# A minibinder against a Psychrobacter HEAT repeat protein

The target, a HEAT repeat domain-containing protein from Psychrobacter sp. FDAARGOS_221, or possibly one domain of it: MSNDKLQQKRQMLEAQSEKILAIAEQEEQSSLKCIHLLRVAGGATSETYTAIERRIMQDEDTHGAYHLALMAQSTPDLPIDARQLIELVVAKGNDTQLLSLLKNLPVPPVEMIKQRILANDDPEIIAEMTAYLQSNPEGVGSQGMIGSGQNERIVPLSQGE

The starting binder, 92 residues long: MAYLKIIEEKNRIKITYYSEDGDYFSKLIEIDEEEGELFIAYKTSSGNFYFKRFKGSLKELKKKADYYIKKFKDLAKEKNLTPEELYEKLKE

This is the structural model for those sequences.
């Protein structure tokens, strides 16, 4: 295997990671920004993911936790403890985040989410949850894949006429 | 041959323009319905990053997202642009 090829890949990964890592360390509530930069960049070092997760847990950032947990479920090689992130959302998330978690996780903690939504006592949210569970009696959203409606396509751009 | 790689999900789209030389410009657009936010991120093959968020009603955000998606696709079709030229036209 070529040393130059390995070194180029490592250097690119490190450069991307350095920029995102700086944001995660310097900015409060930056996890969504970092997550979107990760998505557009296509990845980062393990240290960068760990720093983003740490930022989320320190800030109790349920919005970031939800998005990172979904990313970790769809990308199994990531050094992310999705369980810890999901627990944060269940403990401190708003009803909209709880419903989203119920619908989009492959194996959601249905009973815990249900207890939270019932306790919040919002009739519209309870009705939506109830209708969803009746249509999906095992509480299964999609089969373990975030982005199950994802479509990839290539559009050639031959010559400019 | 230059081409677009498009990855589309319910509330997220990633459009990457690849020039014939392998250079690229990638744009990610995502709506967070629960927070009422639109996120836009850019990356070029030269290593530049950019991130912007907009707050608004879901209707306003979907309209804005559709505008940027159409603009990207239309500009990419008009002529063979370099990633840098495409970035300059889309950085508005």
């Amino acid at each position: 295997m070529s040393n130059d090829k390995l070194q180029q890949k490592r250097q690119m990964l490190e450069a991307q990671s350095e920029k995102i890592l700086a944001i995660a360390e310097q900015e409060e509530q930056s996890s969504l920004k970092c997550i979107h930069l990760l998505r557009v960049a296509g990845g980062a070092t393990s240290e960068t993911y760990t720093a983003i997760e740490r930022r989320i847990m320190q800030d109790e950032d349920t919005h970031g936790a939800y998005h990172l947990a979904l990313m970790a479920q769809s990308t199994p090689d990531l050094p992310i403890d999705a369980r810890q992130l999901i627990e944060l959302v269940v403990a401190k998330g708003n009803d909209t985040q709880l419903l989203s978690l119920l619908k989009n996780l492959p194996v959601p903690p249905v009973e815990m989410i249900k207890q939270r939504i019932l306790a919040n006592d919002d009739p519209e949210i309870i009705a939506e949850m109830t209708a969803y569970l009746q249509s999906n009696p095992e509480g299964v959203g999609s089969q373990g894949m975030i982005g199950s409606g994802q479509n990839e396509r290539i559009v050639p751009l031959s010559q400019g006429e | 041959m230059a081409y677009l790689k498009i990855i589309e999900e319910k509330n997220r789209i990633k459009i990457t323009y690849y020039s014939e030389d392998g250079d690229y410009f990638s744009k990610l657009i995502e709506i967070d319905e629960e927070e009422g936010e639109l996120f836009i991120a850019y990356k070029t093959s030269s290593g530049n990053f950019y991130f912007k968020r907009f707050k608004g009603s879901l209707k306003e955000l979907k309209k804005k997202a559709d505008y940027y998606i159409k603009k990207f696709k239309d500009l990419a079709k008009e002529k063979n642009l370099t990633p840098e030229e495409l970035y300059e036209k889309l950085k508005e």

The site had two main parts. The binder's first strand paired with the target's strand from N151 to P156, while its sheet covered a helical surface around the target's H36, R39 and V40. All structures and binding outcomes here were computed, and none was measured. Each variant was built on the running best and compared with it, and its swaps were carried forward only if it took that place.

## The paired strands

The E9G variant of the binder was predicted to lose affinity. E9, at the end of the first strand, had rested against the target's G147 and Q150, and the variant could not be placed reliably on the target. Glycine removes that side chain and loosens the backbone, either of which could have mattered.

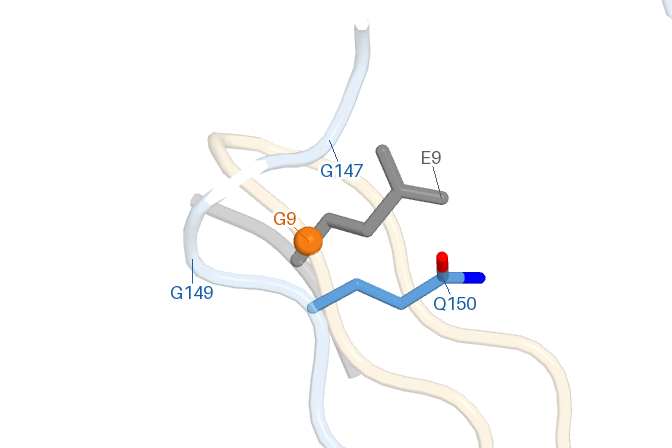
E9G laid onto the earlier pose near G147 and Q150, with the old side chain gray, the new one orange and target residues blue. Here and below, any dashes link polar atoms that lie close in one sampled model; the description keeps to bonds found in a majority of the models.

Variant L4M was modelled as affinity-lowering. L4 had hydrogen-bonded through its backbone to the target's V155 and lain against L157, but methionine gave no dependable complex. Since both are hydrophobic, leucine's branched, less flexible shape may have been what counted.

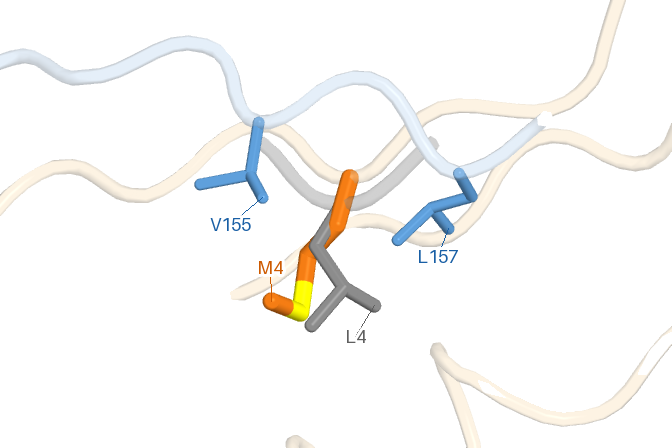
L4M beside the target's V155 and L157.

## The sheet over the helices

L28H was predicted to be unfavorable for binding. L28, on the third strand, had nestled against the target's H36, R39 and V40. The binding mode became uncertain with histidine, whose polar ring probably suited this sheltered spot less well.

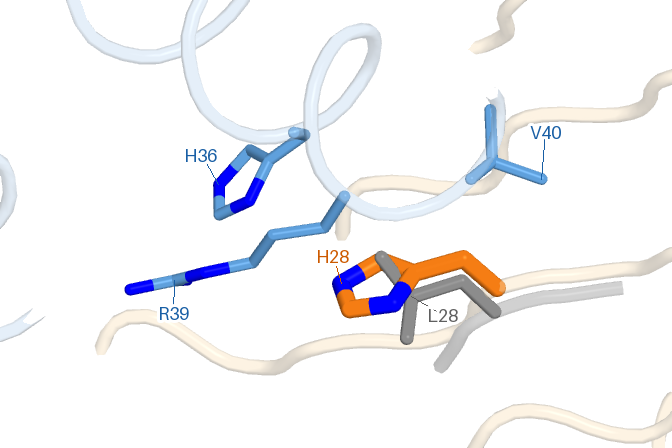
L28H beside the target's H36, R39 and V40.

For binding to the target, A41Y was computed to be detrimental. The binder's A41, on the fourth strand, had sat against the target's H36 and V40. No convincing complex formed with tyrosine, which likely needed more room than a methyl group left.

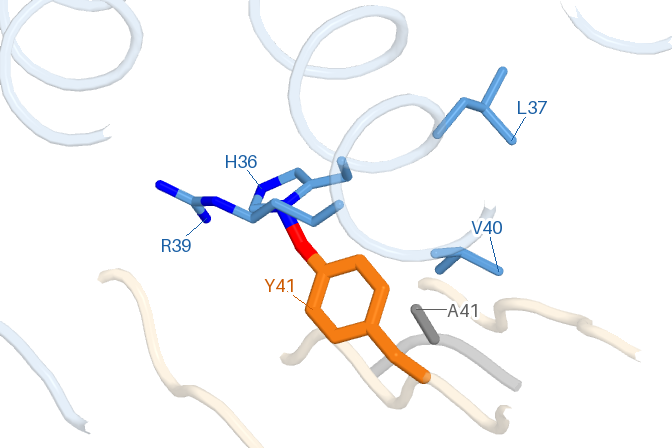
A41Y beside the target's H36, L37 and V40.

The F39H variant was predicted to gain affinity and became the running best. On the fourth strand, histidine kept phenylalanine's contacts with the target's L32 and H36 and added a hydrogen bond to H36. The binder's F51 also reached L32. A flat ring with polar atoms apparently suited this position.

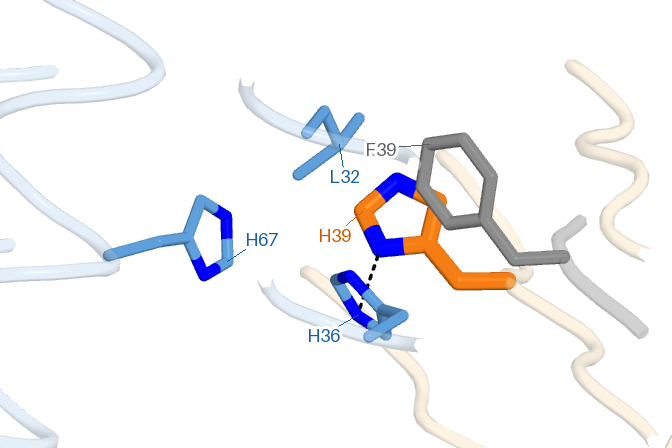
F39H beside the target's L32, H36 and H67.

The variant with L28Q and H39V was modelled as strongly affinity-lowering and had no reliable pose. Both original residues had touched the target's H36. Glutamine brought polarity to a hydrophobic position, while valine lacked histidine's ring and hydrogen bond, so either could have been responsible.

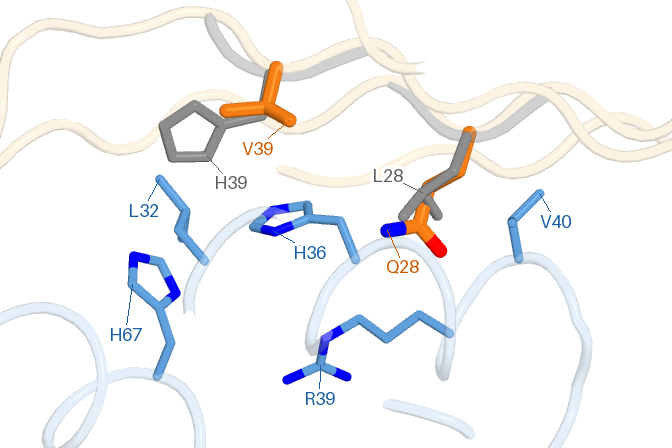
L28Q and H39V laid onto the earlier pose near the target's L32, H36, R39 and V40.

H39Q with G47W was predicted to be highly unfavorable for binding, leaving the complex undefined. Glutamine could still form hydrogen bonds but offered no ring to the target's L32 and H36. Tryptophan added bulk on the fifth strand, where G47's backbone had bonded to the target's K19. Their effects could not be separated.

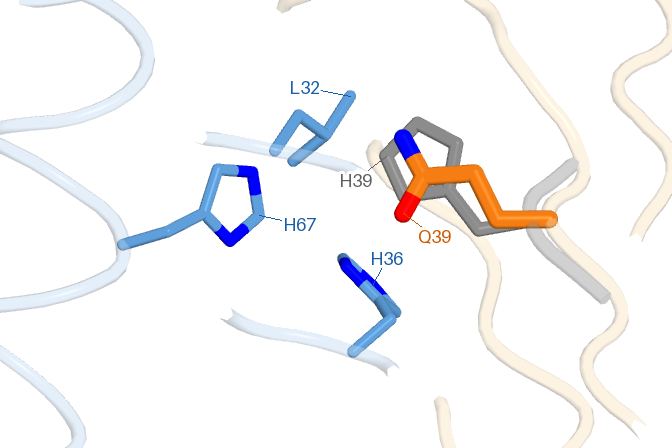
H39Q laid onto the earlier pose near the target's L32, H36 and H67.

## The margins of the sheet

For binding, Y3H with A76F was computed to be severely detrimental. Y3, on the first strand, had leaned on the target's I154, and A76, in the binder's helix, had only grazed L157. No trustworthy pose emerged. The smaller ring may have covered I154 poorly, or phenylalanine may have crowded the helix.

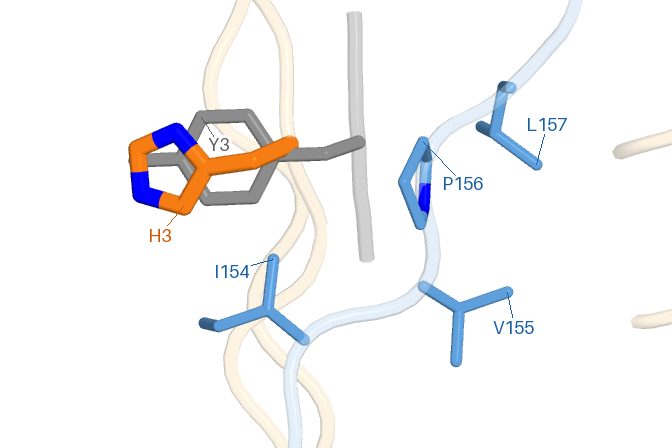
Y3H laid onto the earlier pose near the target's I154 to L157.

The variant carrying E37N and F49Y was predicted to lose much affinity and could not be positioned with confidence. The binder's E37 had only brushed the target's L32 and H63, whereas F49, on the fifth strand, had lain among Q16, K19, I20, L37 and A41. Burying a hydroxyl there could be costly, though the swap was never tried alone.

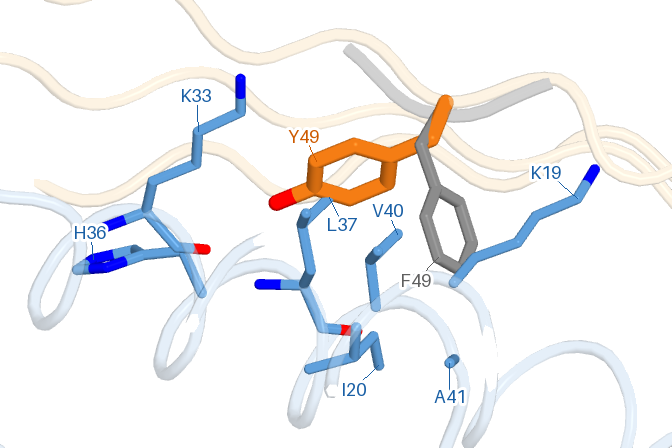
F49Y laid onto the earlier pose near the target's K19, I20, L37 and A41.

Variant F51Y was modelled as affinity-enhancing and became the running best. Further along the fifth strand, tyrosine touched the same target residues as phenylalanine: L32, K33 and H36. Hydrogen bonds from the binder's D32 to H63 and from its H39 to H36 disappeared, so the contacts did not explain the gain.

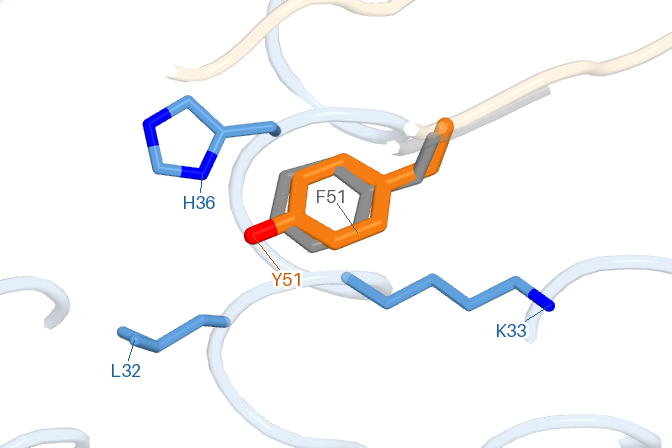
F51Y beside the target's L32, K33 and H36.

## The loops and strand ends

A2R with K79P was predicted to be favorable for binding, and both were carried forward. Arginine retained the backbone hydrogen bond to the target's L157 and also rested against that leucine. Proline, in a loop, stayed at the fringe near the target's G160 and E161. Elsewhere, the binder's E30 formed a salt bridge with R39, although its E20 approached the like-charged E161. Neither swap could be credited alone.

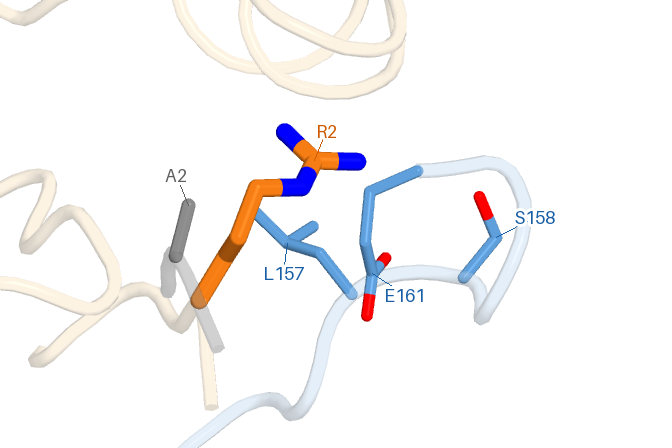
A2R beside the target's L157, S158 and E161.

For binding to the target, E9T with D32N was computed to be very detrimental, and no credible pose remained. By then, E9 had been hydrogen-bonding to the target's Q150, and D32, on the third strand, to H67. Each swap removed a negative charge, and threonine also shortened the reach, so either bond may have suffered.

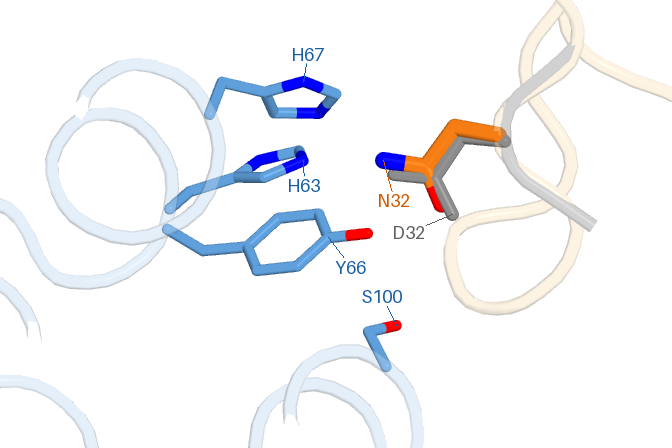
D32N laid onto the earlier pose near the target's H63, Y66 and H67.

The variant with M1Q and E34Y was predicted to gain affinity and became the running best. Glutamine exchanged methionine's contact with the target's P156 for a hydrogen bond to the backbone of L157. In the loop after the third strand, E34 had touched the target's S100, formed a salt bridge with K103 and bonded to N104. Tyrosine instead settled among T62, H63, Y66, V89, Q97 and S100.

The binder's D32 also regained its bond to H63 and its E35 bonded to Q97, while E30 lost its salt bridge. Filling the pocket plausibly outweighed the lost charge pairs, though M1Q may have contributed.

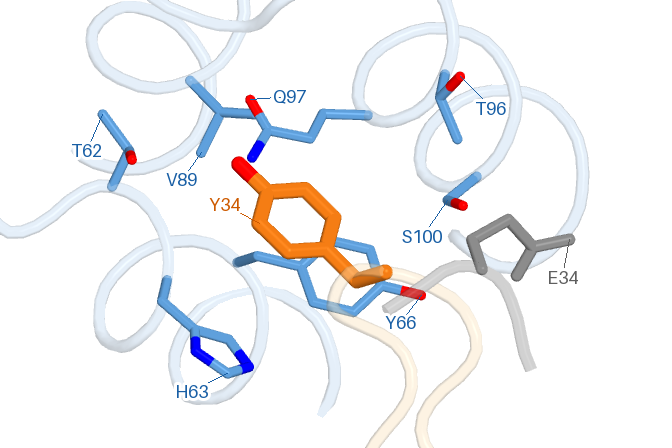
E34Y among the target's T62, H63, Y66, V89, Q97 and S100.

The variant with K10N and Y34K was modelled as sharply affinity-lowering, with no well-defined complex. K10, in a loop, had hydrogen-bonded to the target's N104, which asparagine might be too short to reach. Lysine at position 34 replaced the pocket's ring with a flexible, charged chain. Either change could have done the damage.

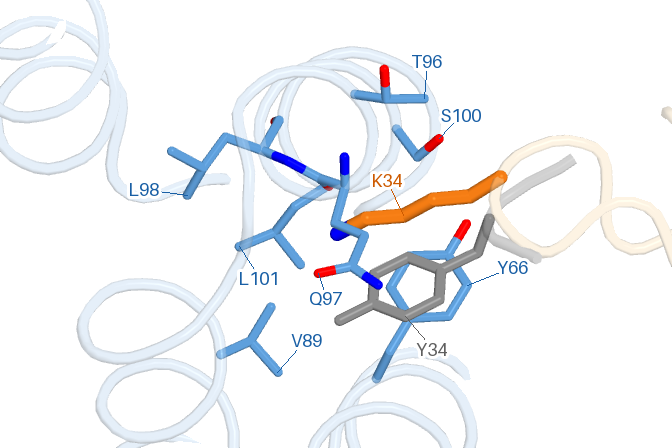
Y34K laid onto the earlier pose near the target's Y66, V89, Q97 and S100.

## Across the strands and the pocket

E30R with G47V was predicted to be strongly unfavorable for binding and yielded no reliable pose. E30, on the third strand, had hydrogen-bonded to the target's H36, and arginine there risked repulsion from the target's R39. Valine added a branched side chain where G47 had met the target's K19. The two possible costs were not distinguished.

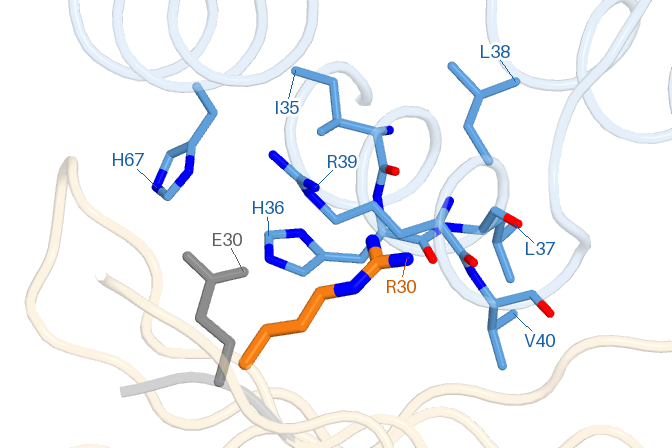
E30R laid onto the earlier pose near the target's H36, R39 and H67.

For binding, L4R with I6K was computed to be highly detrimental, and the binder's placement became uncertain. L4 and I6 had made backbone bonds to the target's V155 and R153 while resting on L157 and R153, respectively. Positive charges probably suited neither the leucine nor the arginine opposite, although the swaps were only tried together.

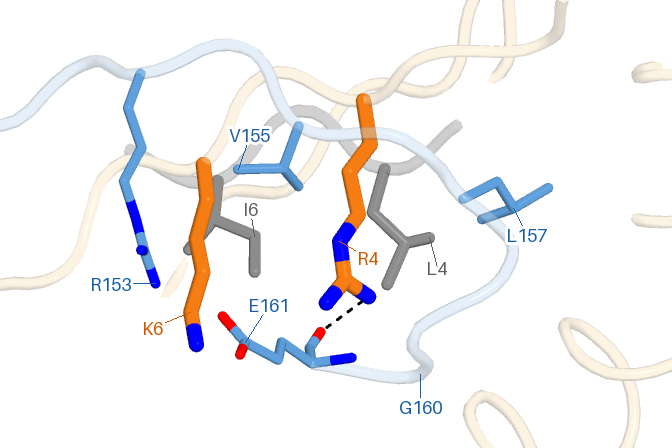
L4R and I6K beside the target's R153, V155 and L157.

The Y34Q variant was predicted to lose affinity. Glutamine still touched the target's Y66, Q97 and S100, and even bonded to S100, but no longer reached T62, H63 or V89. The binder's E35 also lost its bond to Q97. This lone swap supported the idea that the pocket preferred a broad ring to an extra hydrogen bond.

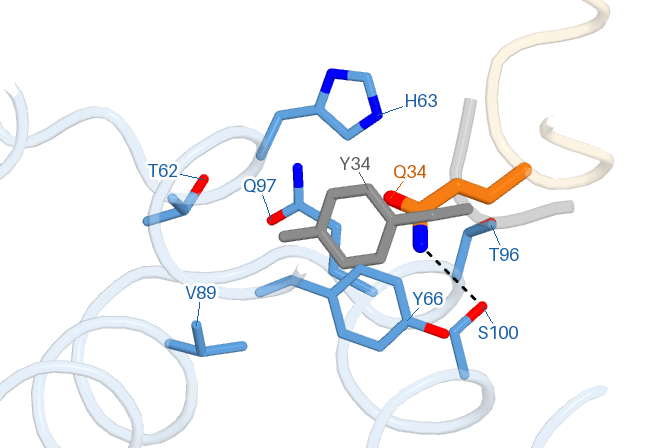
Y34Q among the target's T62, H63, Y66, V89, Q97 and S100.

Variant A41G was modelled as affinity-lowering. Glycine's backbone bonded to the target's H36, but the methyl contacts with H36 and V40 were gone. The binder's E30 and D32 also lost packing, and its K10 a hydrogen bond, despite some new contacts elsewhere. With tyrosine also disfavored, the space seemed sized for alanine.

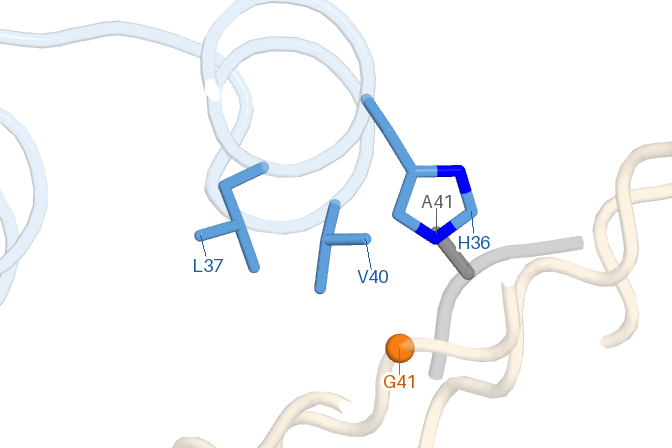
A41G beside the target's H36, L37 and V40.

## The assembled interface

The best design overall carried M1Q, A2R, E34Y, F39H, F51Y and K79P. It had a confidently modelled interface and was predicted to bind far better than the starting binder.

Its sequence: QRYLKIIEEKNRIKITYYSEDGDYFSKLIEIDEYEGELHIAYKTSSGNFYYKRFKGSLKELKKKADYYIKKFKDLAKEPNLTPEELYEKLKE

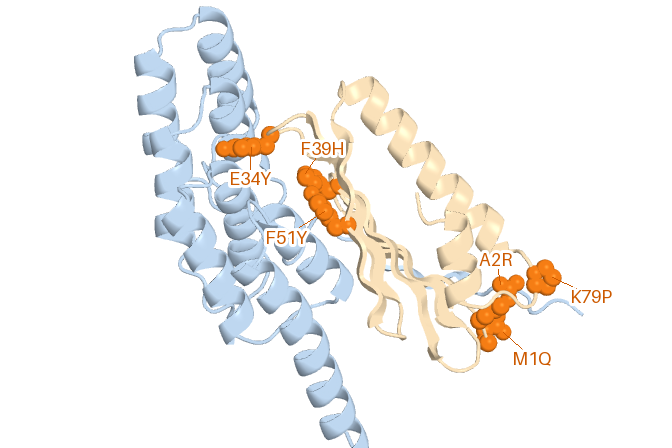
The final complex, with the target pale blue, the binder pale orange and side chains that differ from the start as orange spheres.

Along the target's strand, the predictions favored continuous backbone pairing through binder positions 2, 4, 6 and 8, with leucine at 4 against L157 and glutamate at 9 beside Q150. Around the target's H36, they favored leucine at binder position 28, alanine at 41, histidine at 39 and tyrosine at 51. The pocket by the target's Y66 and V89 preferred the binder's Y34 to glutamine.

Single swaps argued against methionine at 4, glycine at 9, histidine at 28, and either tyrosine or glycine at 41. Paired swaps suggested, less firmly, keeping the binder's Y3, I6, K10, E30, D32, G47 and F49, and avoiding new positive charge near the target's R39 and R153. Overall, the predictions favored side chains that filled the available space closely, and an added hydrogen bond did not make up for lost packing.